Researcher: The target is an HPF/RaiA family ribosome-associated protein from Variovorax.

Target sequence: MEIHINTGNGMENKTTLETWADSEIRRTLGRFSDDVHRIEVHLSDENSGKGGADDKRCVIEAHVTQLPAVAVTHQASSVDEAFRGAESKARRALDSLLGKHKEHRDHTSIRTQPEVLED

Starting minibinder: LRRRFRRDRRRIRYLPNREKIRYLRRLIRIIRRRIDEGGEEYYQDYLDYLDWLLNRAEYEENEEEQDRIIEYVIRRLFRLYRYLFRDQ

Modeller: All the structures and outcomes here are a structural model's predictions, plausible but untested by experiment.

Researcher: What does Y42→W/W52→Y do, with both mutations in the binder's third helix?

Modeller: That variant is predicted to bind more weakly than the start, which remains our reference. Y42 lies against the target's helical residues A93, S96 and L97, whereas tryptophan meets V70 and L97. Y52 keeps the tryptophan's contact with target R57 but not E46. The binder shifts, losing a backbone hydrogen bond between its Y46 and target A71. Neither mutation can be blamed individually.

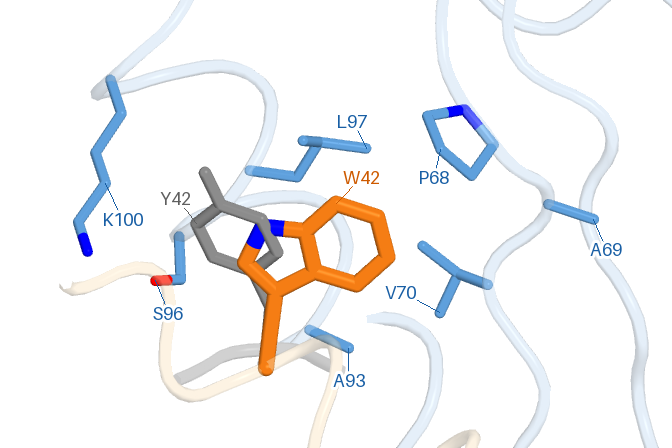
Y42→W, with the old side chain gray, the new one orange and target residues, including V70, A93, S96 and L97, blue. The close-ups each come from a single predicted structure, whose polar contacts are dashed; the discussion ignores those that don't recur across predictions.

Researcher: And Y42→M alone?

Modeller: It scores below the reference and cannot be placed reliably on the target. Methionine is hydrophobic but flexible, so I infer that the patch around target A93, S96 and L97 prefers a flat ring of tyrosine's size.

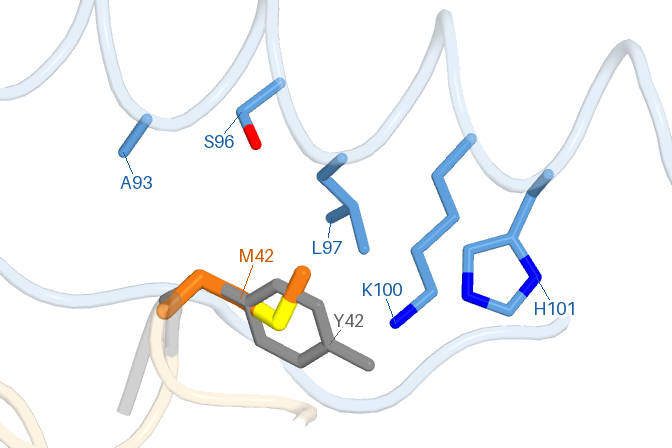
Y42→M beside target A93, S96, L97, K100 and H101.

Researcher: What about Y49→N, further along that helix?

Modeller: Predicted binding is about the same, so the reference stays. Like tyrosine, asparagine touches V59 on the target's sheet, and its amide adds hydrogen bonds to target R57 and T73. The backbone of binder G39 also bonds to target K100. Polar contacts may make up for the missing ring.

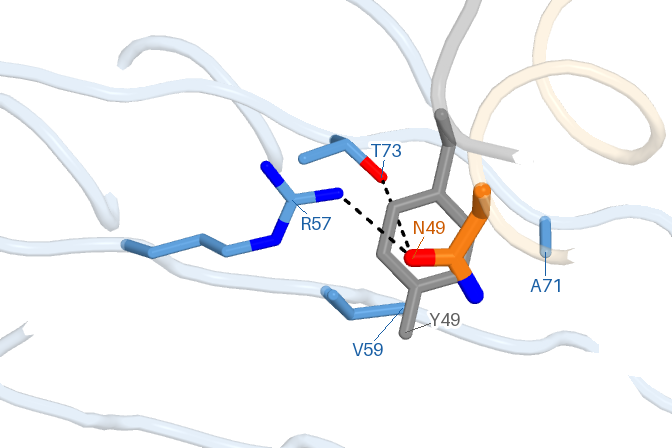
Y49→N with target R57, V59, A71 and T73.

Researcher: How does Y42→Q/L50→Y fare, again in the third helix?

Modeller: It brings a large predicted loss, with no dependable binding arrangement. Binder L50 has no consistent target contact to begin with, while glutamine replaces Y42's ring with a polar chain beside a largely nonpolar patch. That could be costly, but a new tyrosine at 50 might also be disruptive.

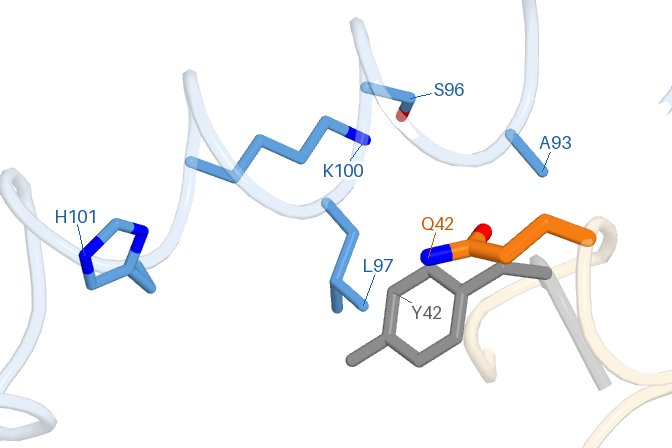
Y42→Q near target A93, S96, L97, K100 and H101.

Researcher: What happens with R76→I in the binder's fourth helix?

Modeller: Predicted binding is weaker, and the binder's placement becomes uncertain. R76 forms a salt bridge with E61 on the target's sheet. Isoleucine has neither the charge nor the reach for that, which probably explains the loss.

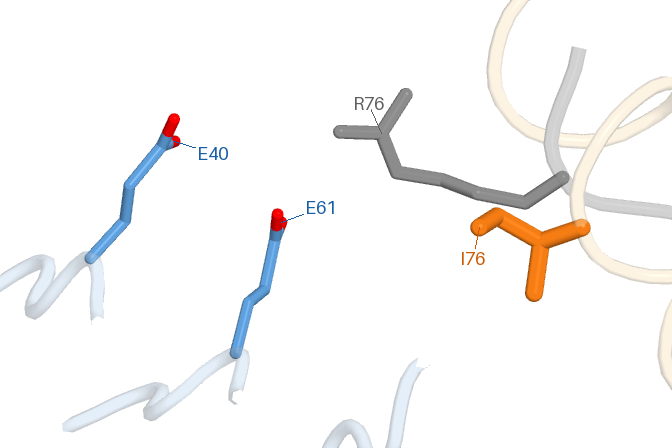
R76→I with the target's E40 and E61.

Researcher: And R79→L, a turn further on?

Modeller: This scores below the reference. Arginine rests against P68 in a target loop, while leucine makes no lasting contact. Leucine can suit a proline surface, but here it seems too short to get there.

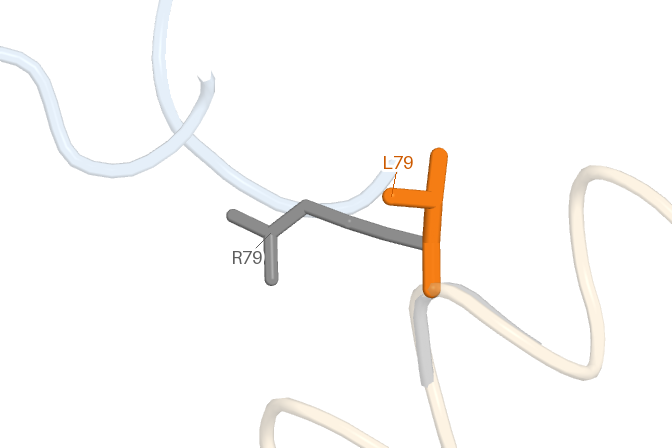
R79→L, with the old binder laid onto the new pose and no target residue close enough to draw.

Researcher: What does E40→G/D45→N do?

Modeller: The variant is predicted to bind far more weakly, and its position on the target is unresolved. In the reference, E40 in the loop before the third helix touches target K100, and D45 within that helix touches target V72. Removing both negative charges near a lysine-bearing surface could hurt, as could a looser loop, but the pair does not separate these possibilities.

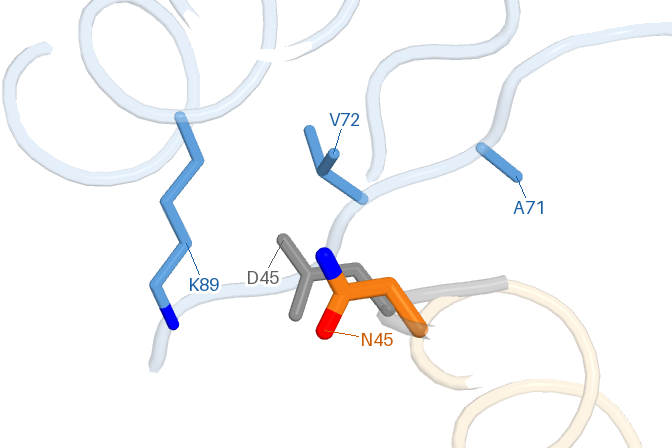
D45→N with target A71, V72 and K89.

Researcher: What about Y43→M, early in the third helix?

Modeller: That is a predicted loss. Tyrosine lies against target P68, and methionine does not maintain the contact. Binder Y42 also trades target S96 for V70, D45 leaves target V72, and Y83 loses its hydrogen bond to target H101. Aromatic rings stack well on proline, and this one may help seat the surrounding interface.

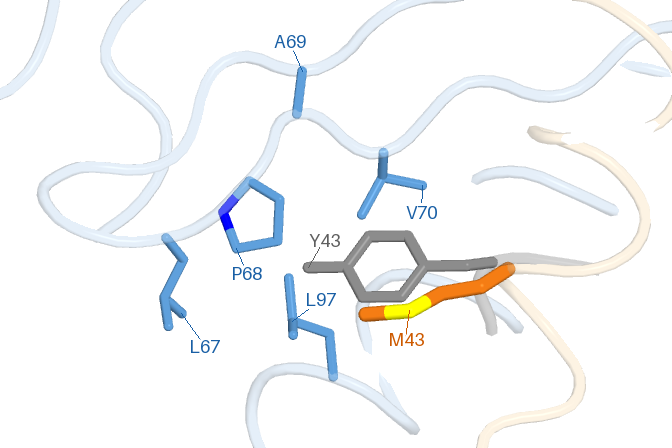
Y43→M with target L67, P68, A69, V70 and L97.

Researcher: How does R76→V compare?

Modeller: It scores below the reference, with no trustworthy placement. Like isoleucine, valine cannot form the salt bridge to target E61. Both also branch close to the backbone, which helices tend to disfavor, so charge may not be the whole explanation.

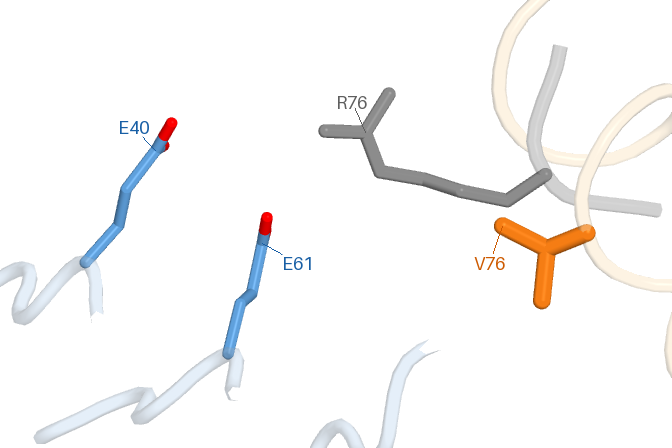
R76→V with the target's E40 and E61.

Researcher: What about E40→A/W52→Y, in the loop and third helix?

Modeller: This variant is predicted to bind more tightly and becomes the reference. Alanine gives up the contact with target K100. Where tryptophan simply rests against target E46 and R57, tyrosine hydrogen-bonds to both and still lies along R57. Binder D45 gains contact with target K89, Y46 with V70 and Y72 with E61, although Y46 loses its backbone bond to A71.

Tyrosine's hydroxyl plausibly suits that charged pair. Still, W52→Y also appears in the weaker-scoring variant with Y42→W, and neither mutation here is tested alone.

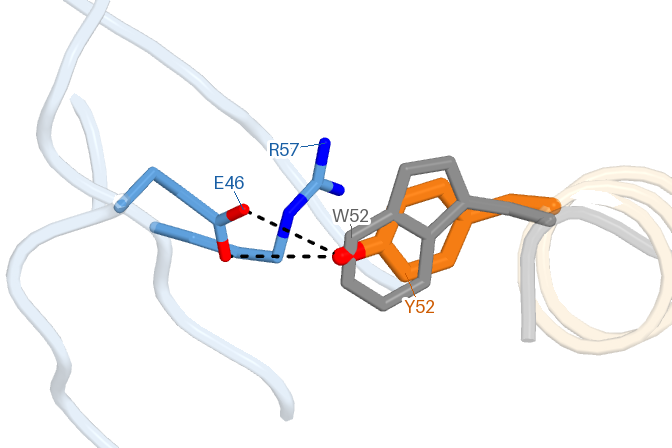
W52→Y beside target E46 and R57.

Researcher: From that reference, what does L50→H/Y52→W do?

Modeller: Predicted binding is weaker. Tryptophan again touches target E46 and R57 without tyrosine's hydrogen bonds, and neither leucine nor histidine at 50 engages the target consistently. This fits a preference for tyrosine at 52, though histidine could be affecting the binder's own helix.

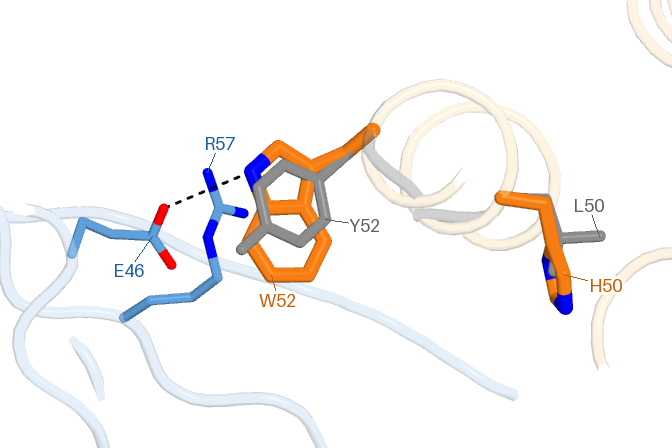
Y52→W/L50→H with target E46 and R57, the old binder laid onto the new pose.

Researcher: And D45→E/Y83→F, in the third and fourth helices?

Modeller: It scores far below the reference. Glutamate still touches target K89, and phenylalanine still meets target L67 and P68, but the binder shifts. Its Y46 leaves target V70 and its Y49 leaves A71, while hydrogen bonds form from Y46 to target E61 and from R79 to the backbone of target L67. A longer acid or a missing hydroxyl might alter the seating, but the contacts do not explain so large a drop.

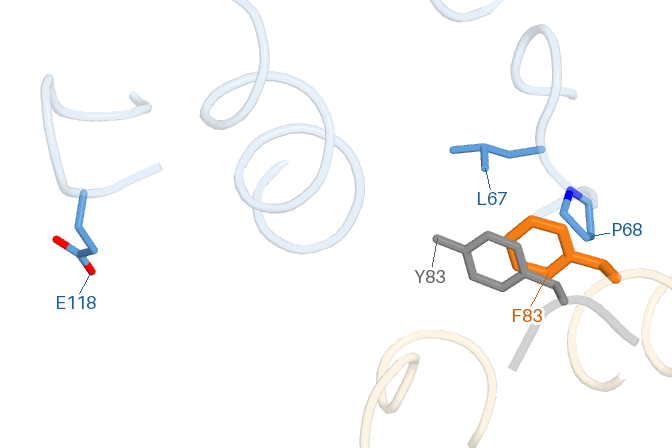
Y83→F with target L67, P68 and E118.

Researcher: What about R34→Q/Y83→F?

Modeller: The result is a predicted loss. Position 34, in the binder's second helix, makes no regular target contact with either residue. Phenylalanine adds target L97 and H101 to L67 and P68, but the binder moves and its Y72 loses its packing against target E61. Both variants with Y83→F shift and score lower, hinting that the hydroxyl matters, although each carries another mutation.

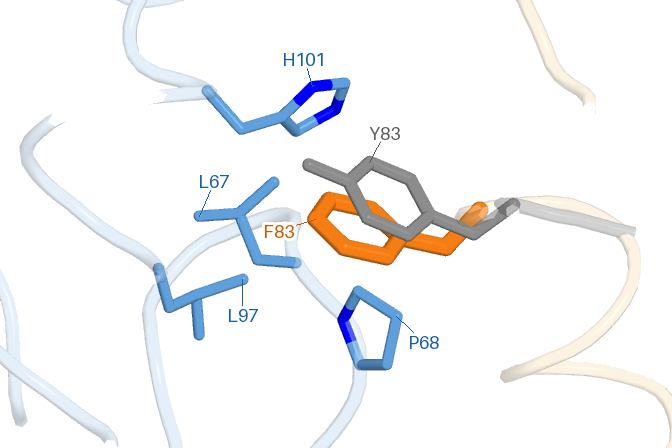
Y83→F with target L67, P68, L97 and H101, the old binder laid onto the new pose.

Researcher: What does A40→I do in the loop?

Modeller: It is predicted to bind more weakly. Neither side chain stays in contact with the target, yet binder Y52 loses its hydrogen bond to target R57 and packs against E46. A branched residue may alter the loop leading into the third helix, though that link is only an inference.

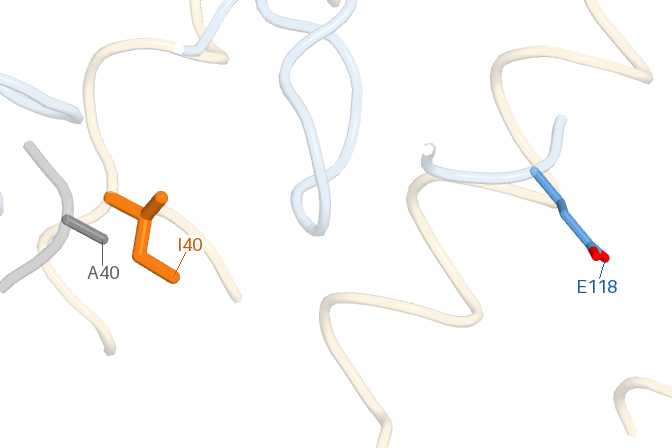
A40→I with target E118.

Researcher: And G39→Q, next to it?

Modeller: Predicted binding is much weaker, and no convincing complex emerges. Glycine has no persistent target contact here, so lost contacts do not explain this. It can adopt backbone angles that other residues resist, which this loop may need.

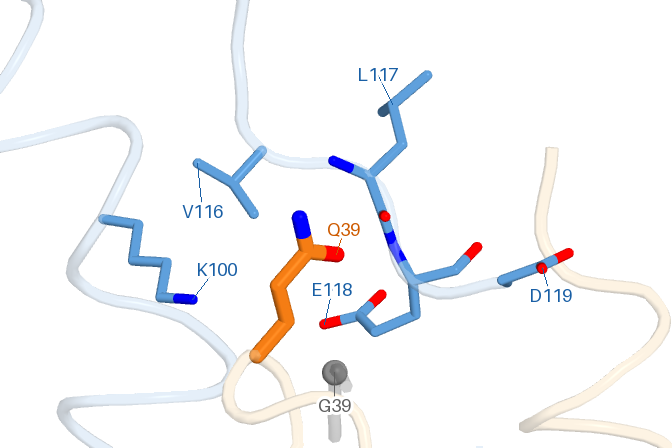
G39→Q with target K100 and V116 through D119, the variant laid onto the earlier design's pose.

Researcher: What happens with Y46→S in the third helix?

Modeller: It gives a large predicted gain and becomes the reference. Tyrosine covers target A69, V70 and A71, whereas serine hydrogen-bonds to the backbone of A71 in the target's sheet. Binder Y43 now bonds to the backbone of target P68 and touches L97, and Y49 reaches target V72. I infer that removing the bulky ring lets neighboring tyrosines settle closer, while serine satisfies an exposed backbone group.

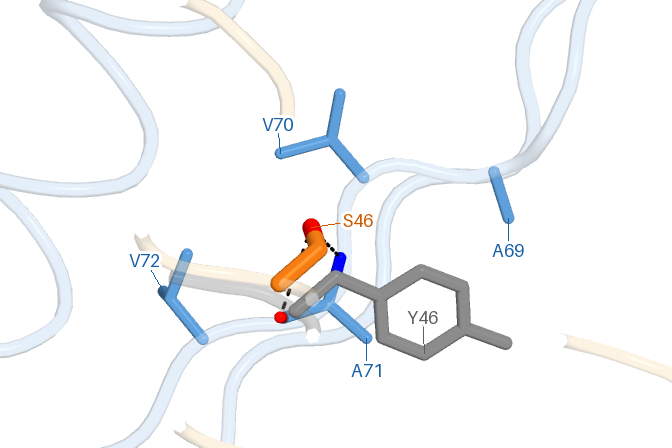
Y46→S with target A69, V70, A71 and V72.

Researcher: Which design is best overall?

Modeller: The one carrying E40→A/Y46→S/W52→Y. It scores far above the start, with a confidently modelled interface.

Final sequence: LRRRFRRDRRRIRYLPNREKIRYLRRLIRIIRRRIDEGGAEYYQDSLDYLDYLLNRAEYEENEEEQDRIIEYVIRRLFRLYRYLFRDQ

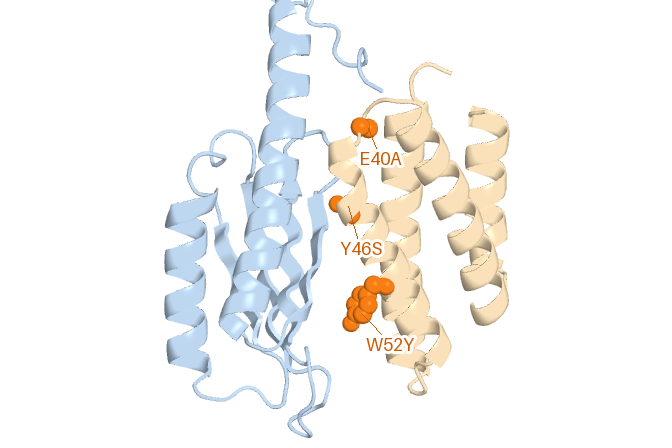
The final complex, with the target pale blue, the binder pale orange and side chains changed from the start as orange spheres.

Researcher: What does this target want from a binder?

Modeller: The predictions favor a third helix with tyrosines around a small polar residue. Binder S46 bonds to the target's A71 backbone, Y42 covers target A93, S96, L97 and K100, and Y43 meets P68 and L97. Y49 spans target V59 and A71 through T73, though asparagine scores similarly in the starting design. Binder D45 sits by target K89 and Y52 bonds to E46 and R57, but evidence for these two preferences comes only from paired mutations.

In the fourth helix, Y72 bonds to target E61, while R79, L80 and Y83 gather around target P68, with Y83 also bonding to H101. Arginine outscores the hydrophobic replacements tried at 76 and 79, although R76 ends up against target A69 without its original salt bridge.

The predictions argue against methionine at 42 or 43, a bulky tyrosine at 46 and, less certainly, phenylalanine at 83. They also favor keeping glycine at 39 and avoiding isoleucine at 40, even though that loop makes no sustained contact with the target.